# Editing a minibinder against a Rhizobiaceae BON domain protein

The target was a BON domain-containing protein from Rhizobiaceae, possibly one domain of a longer chain. Its site comprised a helical face running from A23 to S35, a loop at A41 to G43, and the strand residues V44, V46 and V47.

Target sequence: MVFKPATFHELPPTIEVENPTQAMLETAVADALGSDSALDATGVSVVARGATITLSGSVLTDEEVVRAIEVASRIDGVKRVDNRLSAQSPNLAWRGELN

Starting binder, 88 residues: SKKFKVTPEMKKRQAEILAMIEKEARKQGYSLEAIEKLKKVYINLMKKGNRVMFKVILRQTGEIIKAYGLEEAMKIYEELEKEVKKYQ

All structures and outcomes here were computed, so statements about binding are predictions rather than measurements. Each variant was made from, and compared with, the best design up to that point, called the reference. Edited positions always belong to the binder.

## 1. Position 64

The edit was I to L at position 64, in the binder's third helix. The starting design had no reliable placement on the target, so I64 had no assignable partner.

The variant scored above the start and became the reference. L64 rested against target A23. Leucine branches farther from the backbone than isoleucine, which may have suited both the helix and the approach to this small methyl group.

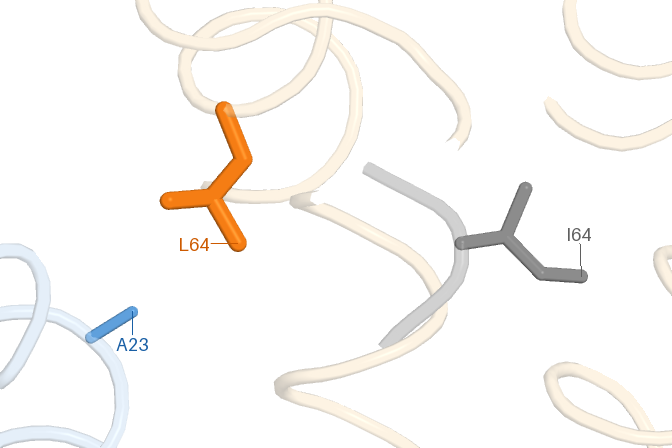
The I to L edit at position 64 beside target A23, overlaid in the new pose, with the old side chain gray, the new one orange and target residues blue. Here and below, any dashes link polar atoms that lie close in one sampled model; the text counts only contacts that most of the models share.

## 2. Position 68

Y was changed to P at position 68, also in the third helix, where the tyrosine lay against target V17 and P20.

This variant scored below the reference and could not be placed reliably. Proline removed the aromatic contact and lacks the backbone NH used in helical hydrogen bonding; either might have mattered.

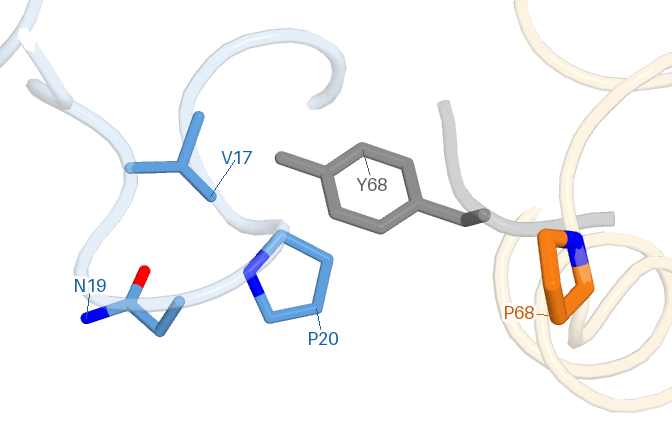
Y to P at position 68, overlaid on the reference pose near target V17, N19 and P20.

## 3. Positions 55, 59 and 80

The edits were K to E at position 55, R to P at position 59 and L to I at position 80. K55 had hydrogen-bonded to the target backbone at T42 and V44. R59 had formed a salt bridge with target E26 and a hydrogen bond to the V46 backbone. L80, in the fourth helix, had touched target M24 and T27.

The combination fell far below the reference, with no dependable pose. Neither glutamate nor proline can donate those hydrogen bonds, a plausible cause, although no edit was isolated.

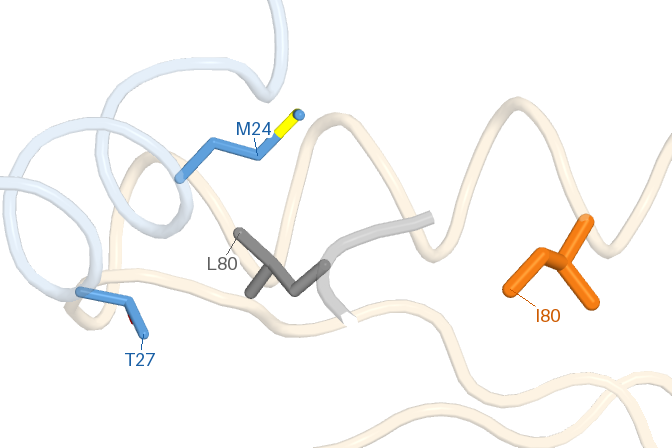
L to I at position 80, overlaid on the reference pose with target M24 and T27.

## 4. Positions 59, 79 and 80

This variant combined R to S at position 59, E to K at position 79 and L to D at position 80. R59 had engaged target E26 and V46, E79 had leaned on M24, and L80 on M24 and T27.

It scored far below the reference, and its placement was uncertain. Serine could not replace the salt bridge, and aspartate brought charge to a largely nonpolar patch, but the blame could not be divided among the edits.

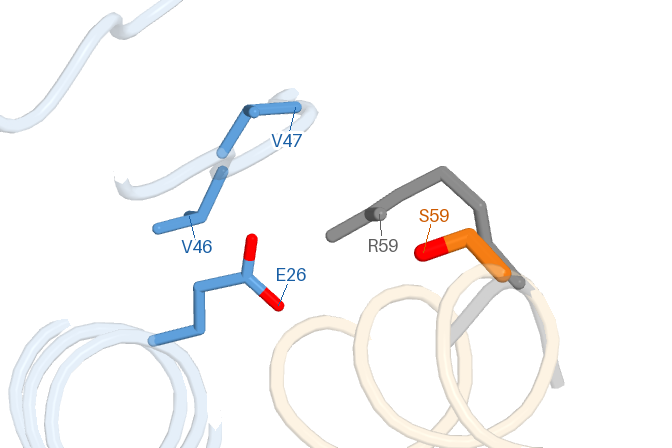
R to S at position 59, overlaid on the reference pose with target E26, V46 and V47.

## 5. Position 68

Y to E at position 68 replaced the ring that met target V17 and P20 with a carboxylate.

The result was far below the reference, without a credible pose. Since glutamate is comfortable in helices, this suggested that the reference, as it then stood, relied on the tyrosine's nonpolar contact.

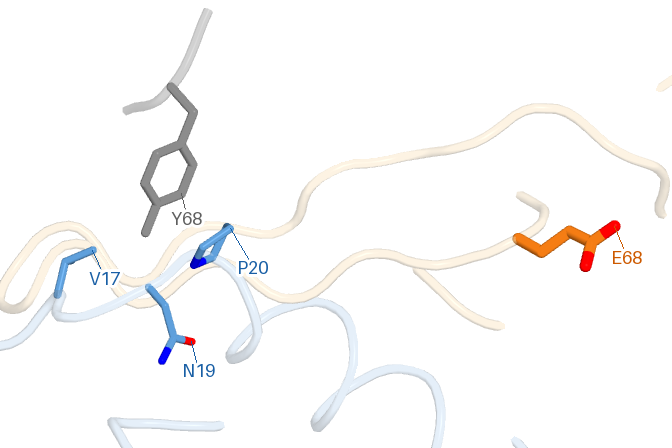
Y to E at position 68, overlaid on the reference pose near target V17, N19 and P20.

## 6. Position 52

The edit was V to Q at position 52, early in the third helix. The valine nestled among target A30, G34 and A41.

Glutamine put the design far below the reference, and no clear docking emerged. These small target residues offer no side-chain hydrogen bonds, so a longer, polar group was probably a poor match.

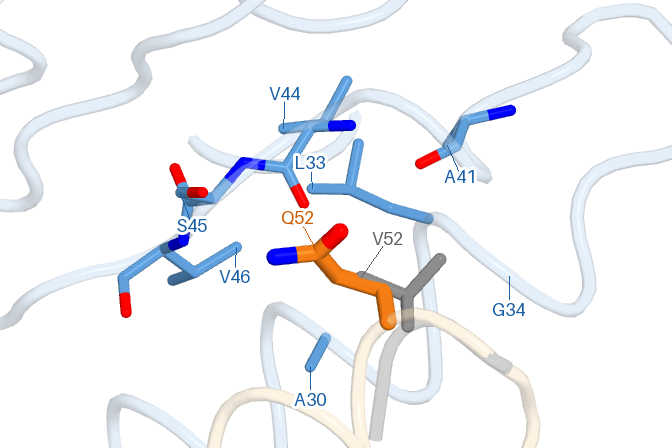
V to Q at position 52, overlaid on the reference pose among target residues including A30, G34 and A41.

## 7. Position 52

V to S at position 52 put a smaller residue in place of the valine contacting target A30, G34 and A41.

It too scored far below the reference and lacked a reliable pose. Excess bulk therefore could not explain both results; the hollow appeared to favor nonpolar filling.

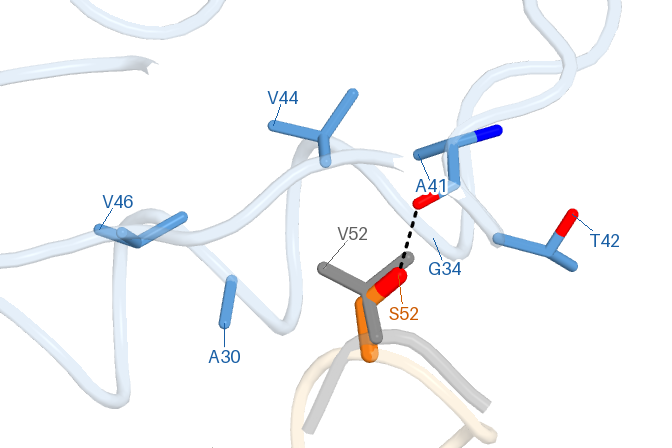
V to S at position 52, with nearby target residues including A30, G34 and A41.

## 8. Positions 51, 52 and 60

The edits were R to K at position 51, V to E at position 52 and Q to T at position 60. R51 had lain against target T42, and V52 against A30, G34 and A41. Q60 had touched A23 and hydrogen-bonded to E26 and T27.

Together they scored far below the reference, leaving the pose unresolved. A charge at position 52 fitted the earlier intolerance of polar groups there, though the other edits could have contributed.

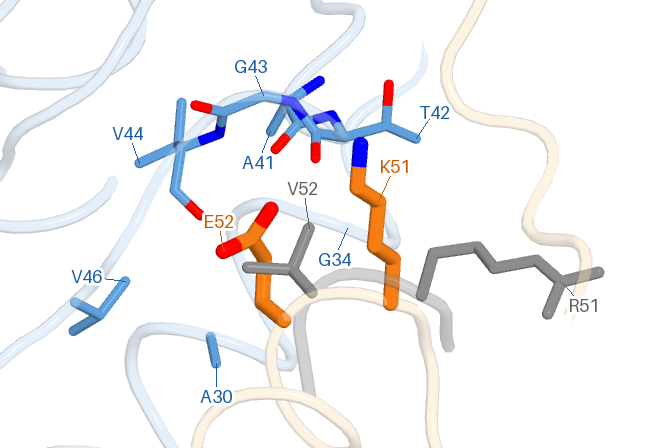
V to E at position 52 and R to K at position 51, overlaid on the reference pose near target A30, G34, A41 and T42.

## 9. Position 60

Q became R at position 60, replacing the amide that sat by target A23 and bonded to E26 and T27.

The variant landed far below the reference, with no trustworthy placement. Although arginine could in principle pair with E26, it is longer and its side chain only donates hydrogen bonds. Glutamine's size and ability to accept them as well may have fitted better.

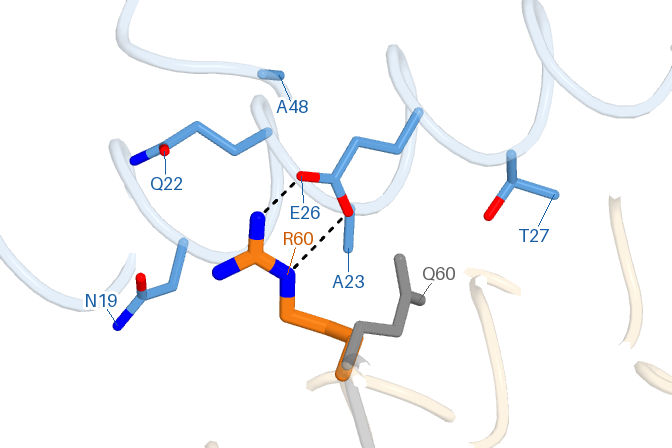
Q to R at position 60, with nearby target residues including A23, E26 and T27.

## 10. Position 59

R to K at position 59 kept the positive charge of the residue linking target E26 to the V46 backbone.

Lysine scored far below the reference and gave no convincing pose. Charge alone was apparently insufficient: arginine's broad guanidinium group can probably reach the helix and strand together in a way that a shorter amine cannot.

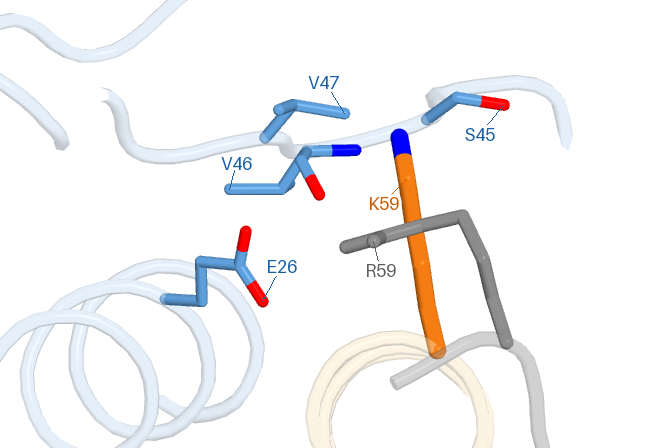
R to K at position 59, overlaid on the reference pose with target E26, S45, V46 and V47.

## 11. Position 76

The edit was I to V at position 76, a fourth-helix residue in contact with target P20.

This variant finished far below the reference, and its docking was indeterminate. Shortening the side chain might have loosened the interface or the binder's own core, but the contacts did not account for so large a drop.

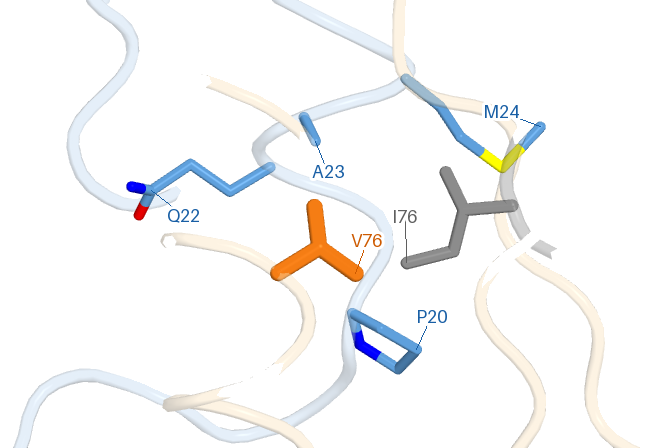
I to V at position 76, overlaid on the reference pose with target P20, Q22, A23 and M24.

## 12. Positions 50, 52 and 80

The variant carried N to H at position 50, V to P at position 52 and L to F at position 80. N50, in the loop before the third helix, had touched target G34 and hydrogen-bonded to S35 and the D31 backbone. V52 had met A30, G34 and A41, and L80 had met M24 and T27.

It scored far below the reference and had no settled pose. Each edit introduced a ring at a contact position, so a poor fit at any of them was possible.

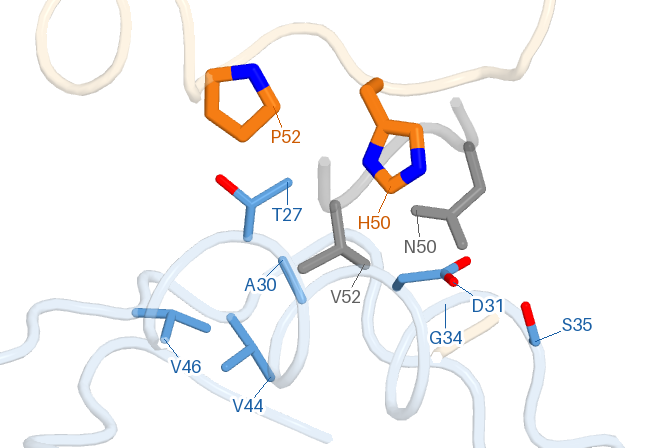
V to P at position 52 and N to H at position 50, overlaid on the reference pose near target A30, D31, G34 and S35.

## 13. Position 51

R was changed to P at position 51, at the start of the third helix, where arginine rested on target T42.

The variant scored far above the reference and replaced it. P51 kept the T42 contact. Binder N50 gained a hydrogen bond to the target A30 backbone, and binder K85 now touched D31 and bonded to it through its own backbone, while V52 lost contact with G34. Proline is well tolerated in a helix's first turn, and its rigidity may have steadied the neighboring N50 and V52.

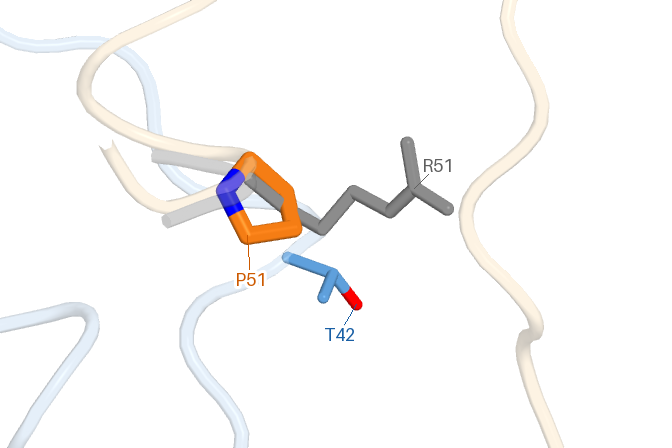
R to P at position 51 beside target T42.

## 14. Position 14

The edit was Q to E at position 14, in the first helix, which made no persistent contact with the target at this residue.

The design dropped far below the reference. E14 also stayed clear of the target, but the newly gained N50 and K85 interactions disappeared and V52 returned to G34. The effect was presumably indirect, and the contacts did not reveal its cause.

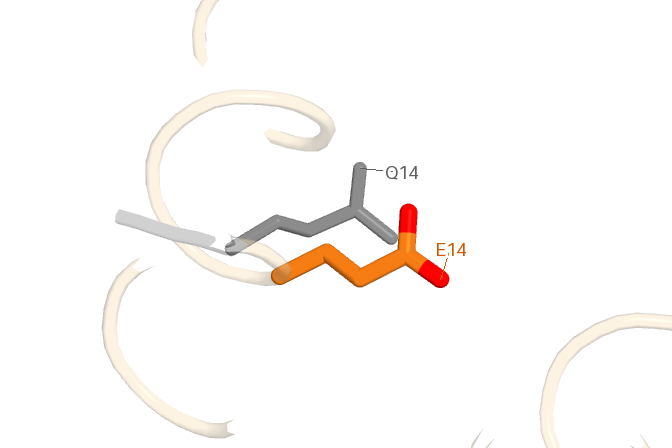
Q to E at position 14, with no target residue close enough to be drawn.

## 15. Positions 76, 79 and 85

The edits, all in the fourth helix, were I to Y at position 76, E to F at position 79 and K to A at position 85. In the current reference, I76 only grazed target P20 and M24, E79 had no lasting partner, and K85 touched D31 and made a backbone hydrogen bond to it.

The variant scored far below the reference, and the pose shifted. Y76 met target I15, A23 and M24 and bonded to the A23 backbone; F79 brushed M24, and A85 was disengaged. Meanwhile, binder M53 left T27, L64 left A23, and N50 lost its A30 bond. The added aromatic bulk may have won local contacts at the expense of the third helix's seating, though no edit was tested alone.

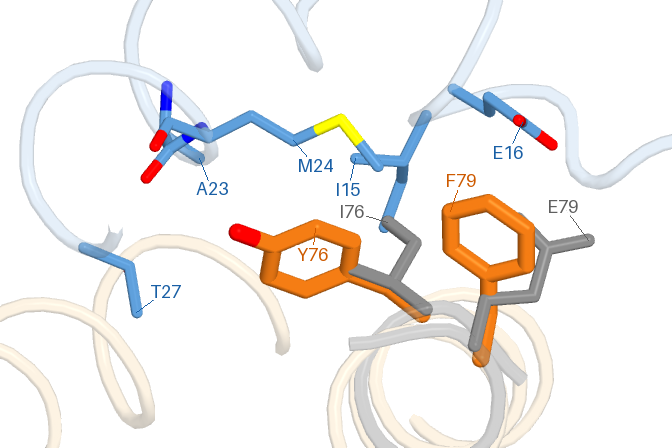
I to Y at position 76 and E to F at position 79, overlaid in the new pose with target I15, E16, A23, M24 and T27.

## 16. Positions 49, 68 and 80

This variant combined G to S at position 49, Y to E at position 68 and L to I at position 80. G49, in the loop, had no regular target contact. Y68 lay against target N19 and P20, and L80 against M24 and T27.

It scored above the reference, and all three edits were carried forward. Neither S49 nor E68 held a target contact, while I80 retained M24 and T27. Binder F4 reached T42, N50 gained a bond to the D31 side chain, and V52 regained G34. The P51 contact with T42 was lost, as were the hydrogen bonds from N50 to A30 and from K85 to D31.

No single edit could be credited. Glutamate at position 68 had been very costly in variant 5, so its effect evidently depended on context; perhaps P51 or the accompanying edits made the tyrosine dispensable.

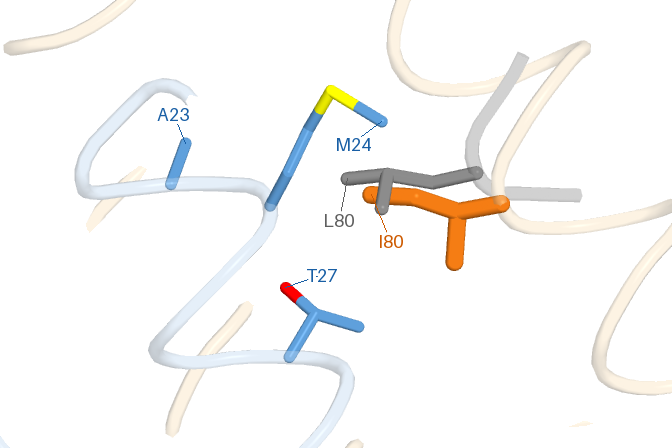
L to I at position 80 with target A23, M24 and T27.

## 17. Position 48

The edit was K to L at position 48, in the second helix, where lysine had no sustained target contact.

The variant scored about level with the reference, which was kept. L48 found no partner either, consistent with a position outside the interface. Binder F4 lost T42 and K55 lost its V44 bond, at little apparent cost.

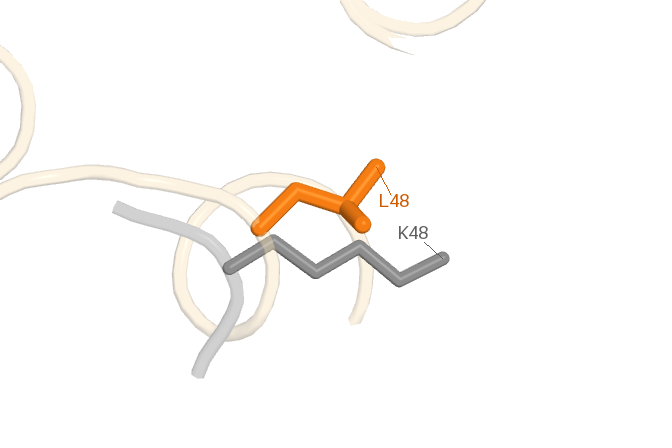
K to L at position 48, with no target residue near enough to appear.

## 18. Positions 56, 64 and 84

The edits were V to A at position 56, L to P at position 64 and V to Q at position 84. V56 had sat against target E26 and A30, L64 against A23, and V84 had just reached D31.

This combination scored far below the reference and yielded no reliable pose. Alanine may have left a gap, and proline may have distorted the third helix, but their effects were not separated from each other or from Q84.

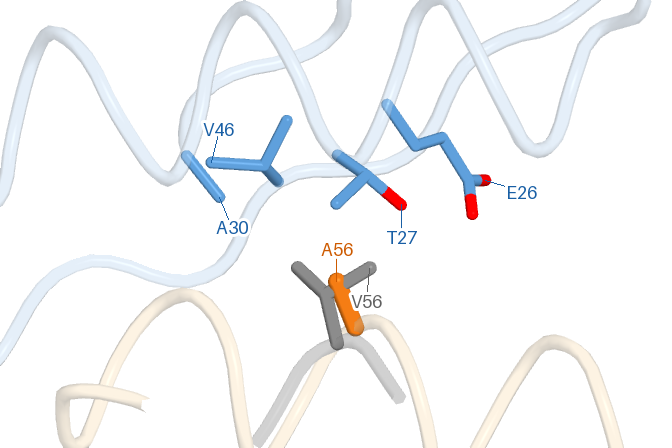
V to A at position 56, overlaid on the reference pose with target E26, T27, A30 and V46.

## What the target favored

Variant 16 was the best design overall, scoring far above the start with a confidently predicted interface. It carried S49, P51, L64, E68 and I80.

Final binder: SKKFKVTPEMKKRQAEILAMIEKEARKQGYSLEAIEKLKKVYINLMKKSNPVMFKVILRQTGELIKAEGLEEAMKIYEEIEKEVKKYQ

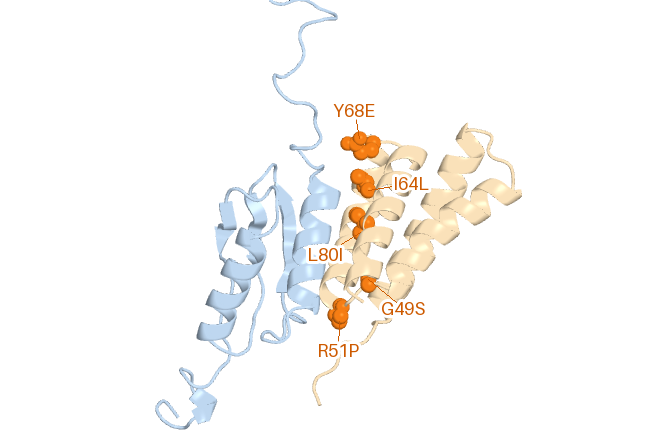
The final complex, with the target pale blue, the binder pale orange and side chains differing from the start as orange spheres.

The predictions favored a third helix laid along the target's helical face with modest nonpolar side chains: V52 among A30, G34 and A41, M53 over T27, A30 and D31, V56 against E26 and A30, and L64 at A23. From the fourth helix, I76 and I80 covered target M24, with I80 also reaching T27, while binder F4 met T42.

The favored polar groups were specific. Arginine at position 59 joined target E26 to the V46 backbone, and glutamine at position 60 also bonded to E26. Binder K55 addressed the T42 and V44 backbone and N50 held D31, though neither was edited alone. Proline was favored at position 51, where the helix began.

The predictions argued against polar residues at position 52, replacing R59 even with lysine, arginine at position 60, valine at position 76 and glutamate at position 14. Variants with proline later in the third helix, or with paired aromatics at positions 76 and 79, also fared poorly. Contacts at the rim, such as that of position 68, were best judged afresh in each new reference.